Substitutions in a minibinder against LL0120

The binder covers a mostly helical surface on nucleoid-associated protein LL0120 from Lactococcus lactis. Methionines, leucines and phenylalanines make much of this surface hydrophobic, while glutamines, glutamates and an arginine add polar and charged patches.

Target sequence: MMNMQSMMKQAQKLQKQMQVSQEEIANTTFVGKSAQDLVTVEFSGDRTLKSLDIKPDVIDPEDPETLQDMVTDAVNDALSQIEKVTEQKLGKFTKGLPF

Starting binder, 76 residues: SRTLRRIRRRARGLLRRIAHRGYRRARGPRRLVRALVRFAEIVAEDVDDDEDDREDDDQILRIILRMIDFFAEFFA

Modelled complex:
């Protein structure tokens, strides 16, 4: 076990590293897509939707359910990517703890 | 200690928020929250009659609490 002065320094370092990583994620753009790229969304890492692109081919008033499914898929794809990157960037800090 | 109890309370709320906000498969963030609580428990269990060591313990606990609070804002 490190002395208290060393533990204090490590805690402060970890705090700064966590803040930097969280800001990096929040400023990253994540692109989610449906099958066949018919729907594309862009999210920031803070889970803000920045853009939504829908190809005309999927716009059919007689079949709104297909569009709904594809938008759902694209959104979930982007959110899944955010979740993965969040785990990778923030989960690693447990291994850097001095305890 | 009062600070340790606050750390535990906020960590519990943060763990629930992570699961509720759709981060259910993000085991890393939850593991980090639990590791921070364990860090705080170790600091709080390091009983020392030295006044300087007690003040340092409290400062470390406050840093850990701030990390948990900042982490919670990310998952707000």
């Amino acid at each position: 076990m490190m002395n208290m002065q060393s533990m204090m320094k490590q805690a402060q370092k970890l705090q700064k590293q966590m803040q930097v990583s969280q800001e990096e994620i929040a400023n990253t753009t994540f692109v989610g897509k449906s099958a066949q790229d018919l729907v594309t969304v862009e999210f920031s890492g803070d889970r803000t939707l920045k853009s939504l692109d829908i190809k005309p081919d999927v716009i059919d008033p007689e079949d709104p359910e297909t569009l709904q499914d594809m938008v759902t898929d694209a959104v979930n794809d982007a959110l899944s990517q955010i979740e993965k990157v969040t785990e990778q960037k923030l989960g690693k800090f447990t291994k850097g703890l001095p305890f | 200690s009062r600070t340790l109890r606050r750390i535990r309370r906020r960590a519990r709320g943060l763990l629930r928020r992570i699961a509720h906000r759709g981060y259910r498969r993000a085991r890393g963030p939850r593991r980090l929250v639990r590791a921070l609580v364990r860090f705080a428990e170790i600091v709080a269990e390091d009983v020392d009659d030295d006044e300087d060591d007690r003040e340092d313990d409290d400062q470390i606990l406050r840093i850990i609490l701030r990390m948990i609070d900042f982490f919670a804002e990310f998952f707000a």

All structures and changes in binding described here are computed, not measured. Each design is made from, and compared with, the best one so far, called the reference. Target residues are identified as such, and all others belong to the binder.

1. What is the predicted effect of D46E on binding? Neutral. In a binder loop, D46 rests against target M4, whereas glutamate, with the same charge and one more methylene, reaches target M1 and M7. Exchanging methionine neighbors seems to matter little, and the starting design remains the reference.

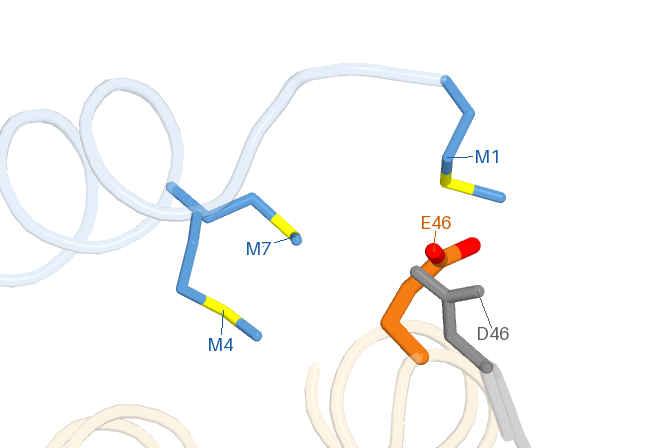
D46E beside target M1, M4 and M7, with the old side chain gray, the new one orange and target residues blue. Here and below, any dashes link polar atoms that lie close in one sampled model; only those that persist from model to model count as bonds in the text.

2. Does the G28A, F71L variant enhance binding? Yes, it is predicted to. In helix 2, G28 hardly reaches the target, but alanine packs against target E87 and forms a backbone hydrogen bond to it. In helix 3, leucine at 71 keeps target M18 and gives up target L90, which P29 and F75 now meet. Alanine may also steady the helix, though neither substitution can be credited alone. Both enter the reference.

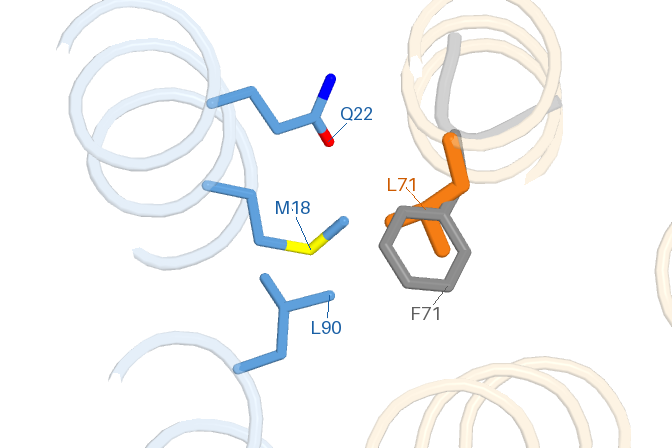
F71L with target M18, Q22 and L90.

3. Is it true that F39W with D46E would impair recognition of the target? Not true; predicted recognition stays steady. F39 in helix 2 lies against target M7, A11 and F99. Tryptophan keeps these and adds target L14, L97 and P98, while residue 46 stays on target M4. The broader contact brings no net gain, and the reference is unchanged.

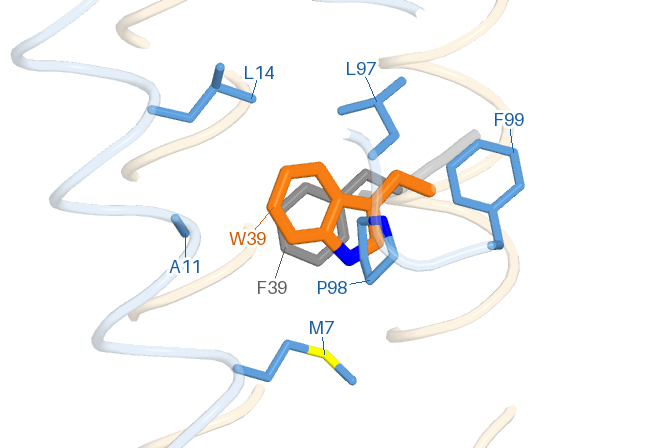
F39W among target M7, A11, L14, L97, P98 and F99.

4. Does binding rise after A26N and M67L? No, it is expected to fall. In helix 2, A26 has packing and a backbone hydrogen bond with target E83, and asparagine loses both. In helix 3, leucine at 67 retains target L14 and Q15 but misses target M18, perhaps because it is shorter than methionine. Either loss could be responsible, and neither substitution is kept.

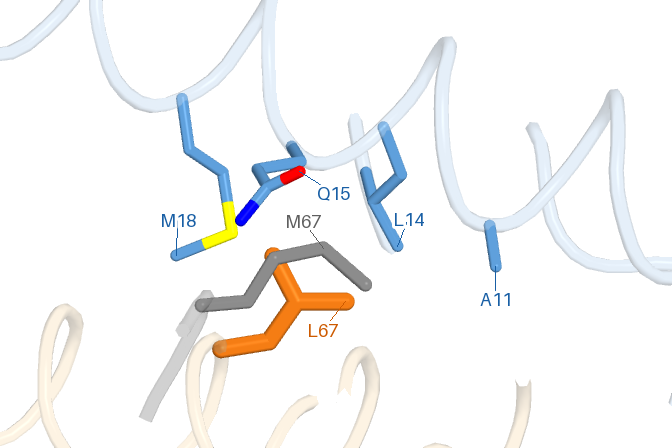
M67L with target A11, L14, Q15 and M18.

5. Relative to the reference, is the Y23R, M67Y variant a tighter or a looser binder? Looser, by prediction. Loop residue Y23 lies against target R47, E83 and T86, whereas arginine finds no lasting partner, possibly repelled by target R47. Tyrosine at 67 touches target L14 and M18 but loses target Q15. The two effects cannot be separated, and the pair is dropped.

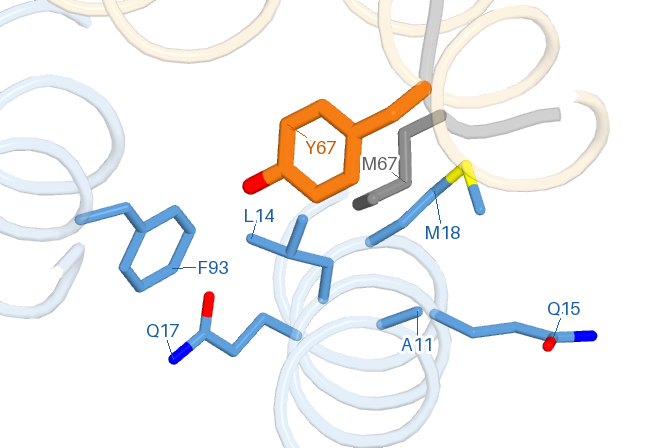
M67Y with target A11, L14, Q15, Q17, M18 and F93.

6. Does Q59T make the binder bind better? No, modelled binding stays about the same. Glutamine and threonine both meet target M8 from helix 3, suggesting that a shorter polar side chain is enough for this contact. The reference keeps Q59.

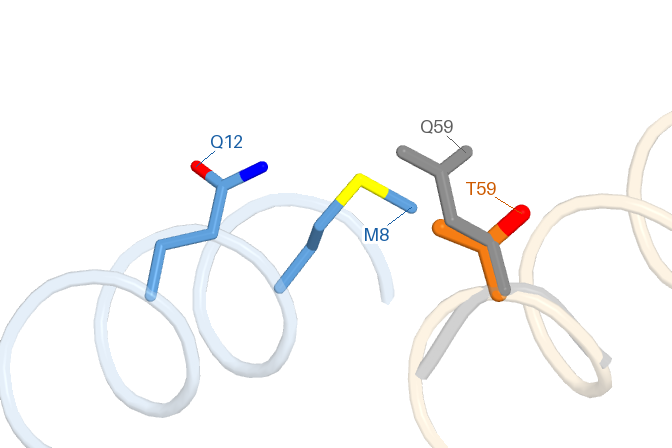
Q59T beside target M8 and Q12.

7. What effect is F75I expected to have on binding? Neutral. Near the end of helix 3, F75 covers target T86 and L90, while isoleucine only grazes target R47. Backbone hydrogen bonds to target E83 and E87 also disappear elsewhere. The contacts do not explain why these losses are tolerated. F75 stays.

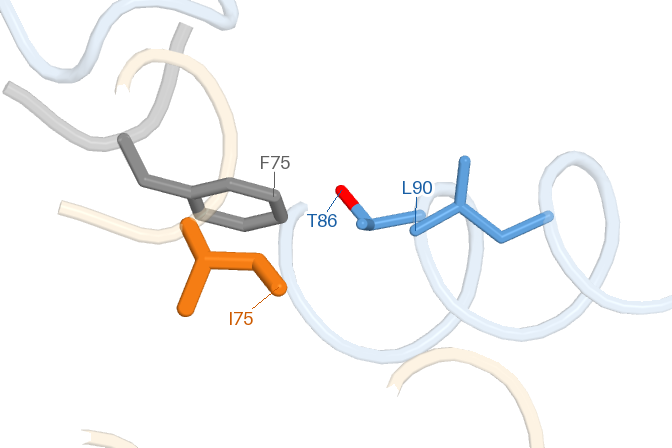
F75I with target T86 and L90.

8. Do G22N and F74M together enhance binding? No, predicted binding is essentially unaltered. Loop position 22 only brushes target E83 with either residue. In helix 3, F74 meets target Q22, I25 and T86, of which methionine keeps just Q22, hinting that the ring's other contacts are dispensable. The reference stands.

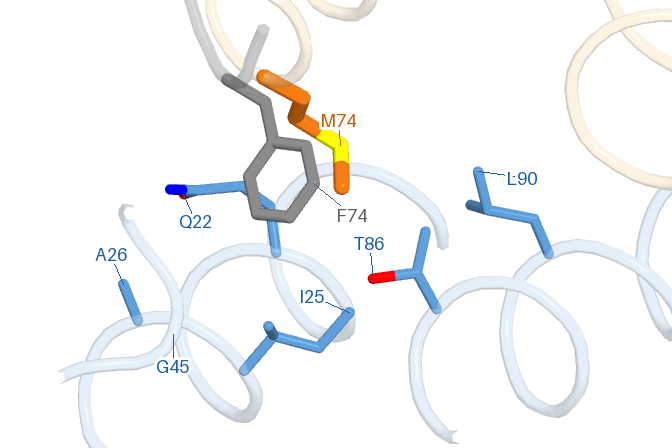
F74M with target Q22, I25, T86 and L90 among its neighbors.

9. I63L would impair recognition of the target: true or not? True, recognition is predicted to suffer. I63 in helix 3 sits against target A11 and Q15, and leucine keeps both while adding target Q12. Farther away, R25 and A26 lose backbone hydrogen bonds to target E83. Those bonds also vanish harmlessly with F75I, so the cause may instead be a poorer fit of leucine's differently branched side chain. I63 is retained.

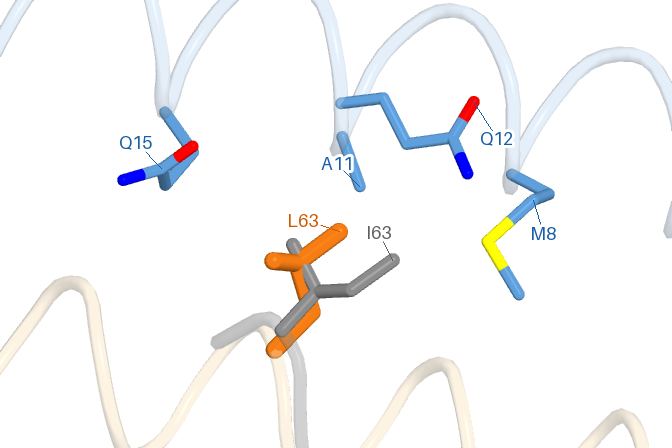
I63L with target M8, A11, Q12 and Q15.

10. Does binding rise after R66Y? No, computed binding stays flat. R66 in helix 3 scarcely reaches target Q15, while tyrosine packs against it and hydrogen-bonds to target Q19. An exposed hydrogen bond competes with water, which may be why it earns so little. The substitution is not carried forward.

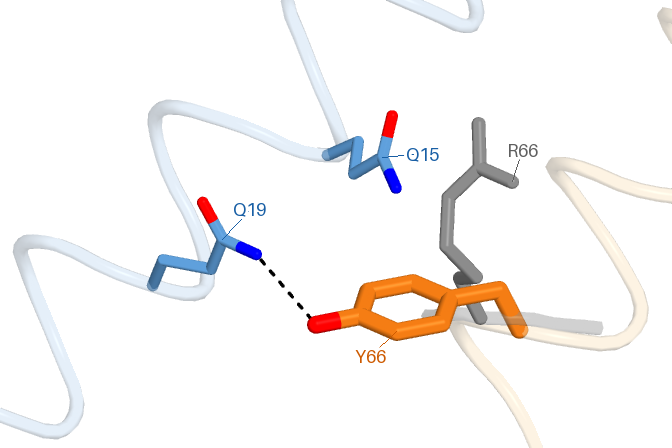
R66Y beside target Q15 and Q19.

11. Is the Y23D, R25Q variant tighter or looser than the reference? It is modelled as looser. Aspartate at 23 gives up tyrosine's contacts with target R47, E83 and T86. In helix 2, R25 has a backbone hydrogen bond to target E83, and glutamine still bonds to that residue and packs against it. This points tentatively to position 23, as design 5 might too, although neither isolates it. Both substitutions are set aside.

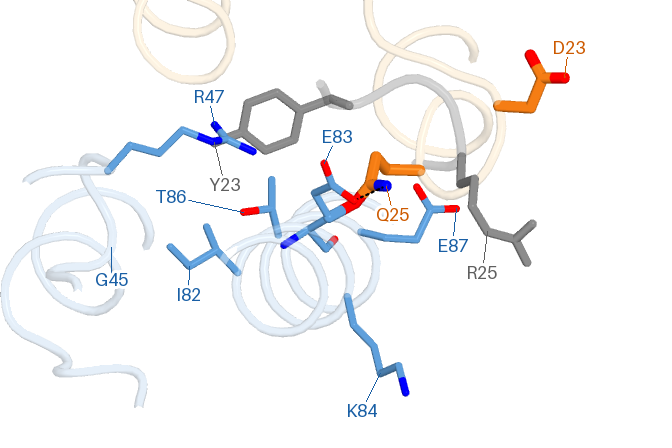
Y23D and R25Q near target R47, E83, K84, T86 and E87.

12. Do P29L and D56L make the binder bind better? Yes, predicted binding goes up. In helix 2, leucine at 29 keeps proline's contact with target L90 and adds target E87. In helix 3, D56 only skims target M4 and M8, whereas leucine settles against both and against target Q5. A nonpolar side chain plausibly suits these methionines better than a carboxylate does, though either substitution could supply the gain. Both join the reference.

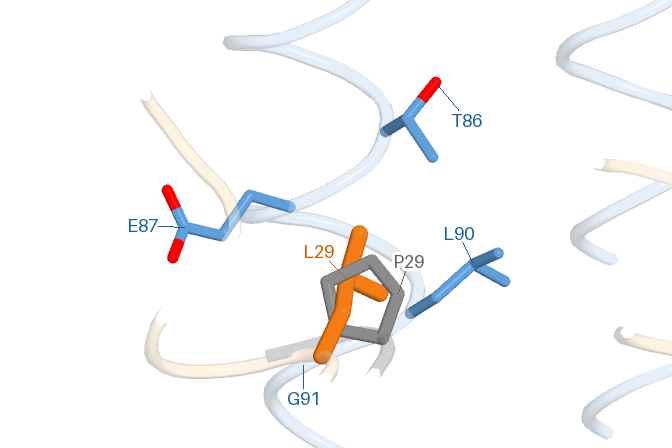
P29L with target T86, E87, L90 and G91.

13. What is the computed effect of R25N with R66Q? Neutral. R25 now lies along target E83 and K84, while the shorter asparagine merely grazes target E87. Glutamine at 66 turns a marginal contact with target Q15 into a hydrogen bond. The changes may cancel, or both may be minor. Neither is adopted.

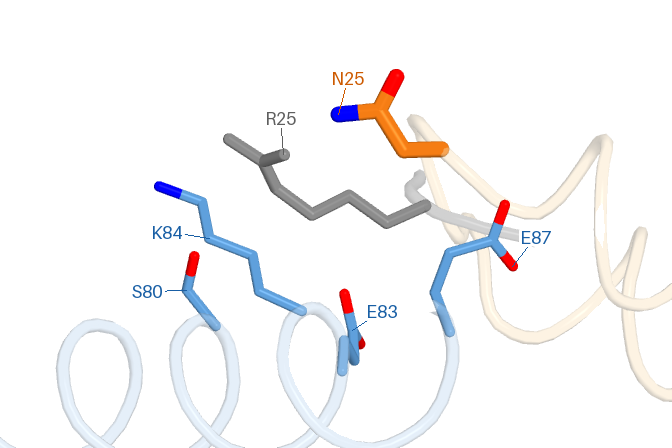
R25N with target S80, E83, K84 and E87.

14. Does the I42E, F74Y variant enhance binding? No, it is predicted to reduce it. Glutamate at 42, in helix 2, keeps isoleucine's neighbors, target M1 and F99, but placing a charge against them is probably costly. Tyrosine at 74 gains a hydrogen bond to target T86 and packing with target R47 while leaving target Q22, I25 and L90. Either change could do the damage, and the reference holds.

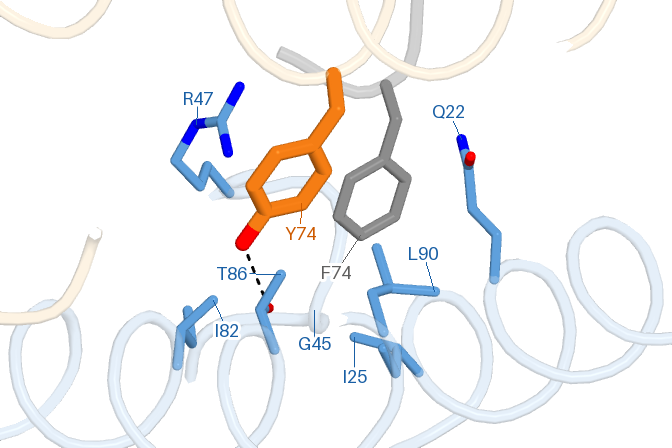
F74Y near target Q22, I25, R47, T86 and L90.

15. Is it true that Q59F with F75Q would impair recognition? True, modelled recognition is impaired. Phenylalanine at 59 meets target M8 just as glutamine does. Glutamine at 75 loses target T86 and hardly touches target E87. Since isoleucine is tolerated there despite losing contacts, polarity may be the problem, but the bulkier residue at 59 cannot be ruled out. Neither is kept.

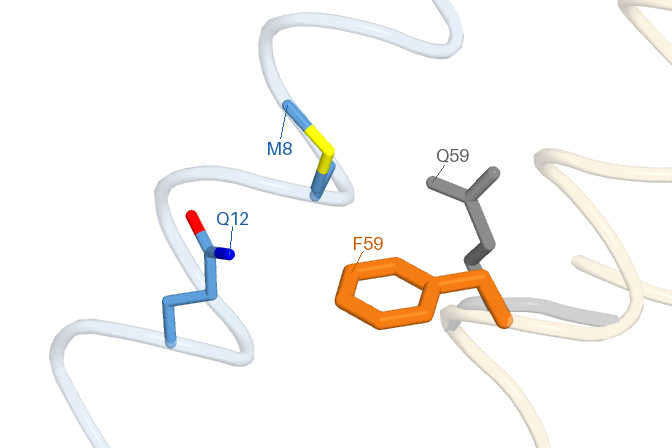
Q59F beside target M8 and Q12.

16. Does binding rise after F74H? Yes, it is expected to rise. In the reference, F74 contacts target Q22, I25, T86 and L90 and has a backbone hydrogen bond to target R47. Histidine keeps only target Q22, so local packing does not explain the gain. The smaller, more polar ring may let the binder settle differently: A28 gains target L90, D46 and I60 gain target M4, and R21 no longer sits near the like charge of target R47. This design becomes the reference.

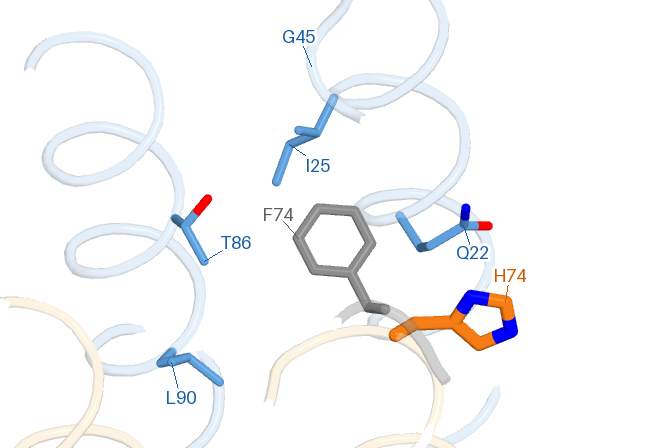
F74H with target Q22, I25, G45, T86 and L90.

17. Relative to the reference, is the I63L, M67Y variant tighter or looser? Far looser, by prediction. I63 and M67, a helical turn apart, together cover target M8, A11, L14, Q15 and M18. With both replaced, the binder cannot be placed reliably on the target, so its new contacts are unknown. Each substitution appears in an earlier design that fares worse, and together they may disrupt the middle of the binding face. Both are discarded.

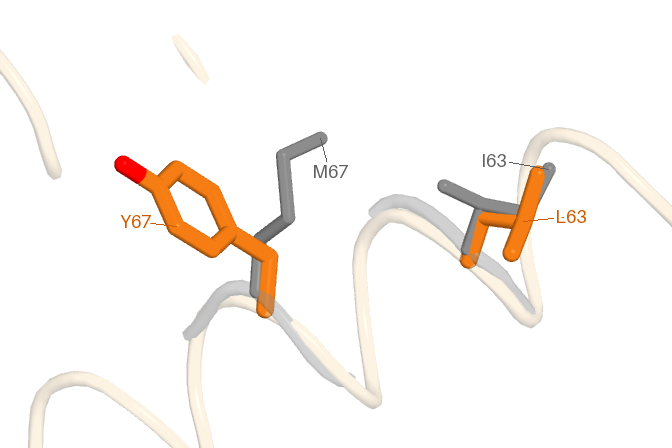
I63L and M67Y, with the earlier binder superimposed on the new pose.

The best design overall is design 16, which carries G28A, P29L, D56L, F71L and F74H. It is predicted to bind far better than the start, and its interface is modelled with confidence.

Final sequence: SRTLRRIRRRARGLLRRIAHRGYRRARALRRLVRALVRFAEIVAEDVDDDEDDRELDDQILRIILRMIDFLAEHFA

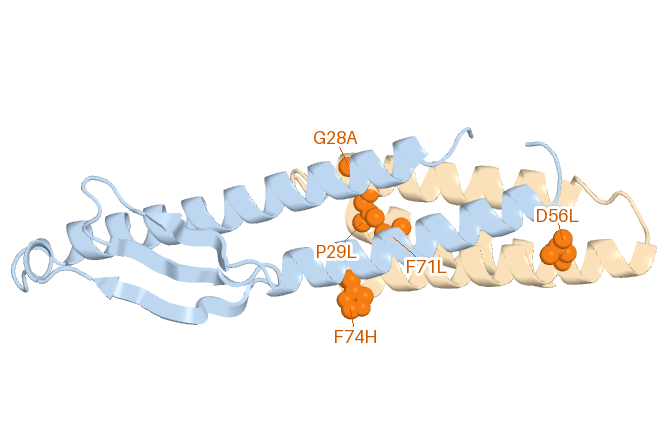
The whole final complex, with the target pale blue, the binder pale orange and side chains that differ from the start as orange spheres.

Against this target, the predictions favor a largely hydrophobic face built from two helices. On helix 3, branched I63 and flexible M67 cover the target helix from M8 to M18, flanked by I60, F70 and L71. On helix 2, L32, F39 and I42 meet the target's tail, including its F93 and F99. Alanine at 28 and leucine at 29 lie by target L90, and leucine at 56 by target M4 and M8. These three, like L71, are favored as members of pairs, so their separate worth is uncertain. At 74, histidine against target Q22 is preferred to phenylalanine on its own evidence.

The predictions disfavor leucine at 63, especially alongside tyrosine at 67. More tentatively, because the substitutions come in pairs, they argue against replacing Y23 with a charged residue, A26 with asparagine, I42 with glutamate, M67 with leucine, F74 with tyrosine or F75 with glutamine. Extra contacts from positions 39 and 66 bring no evident gain, so predicted binding appears to depend more on suitable shape and polarity than on touching more of the target.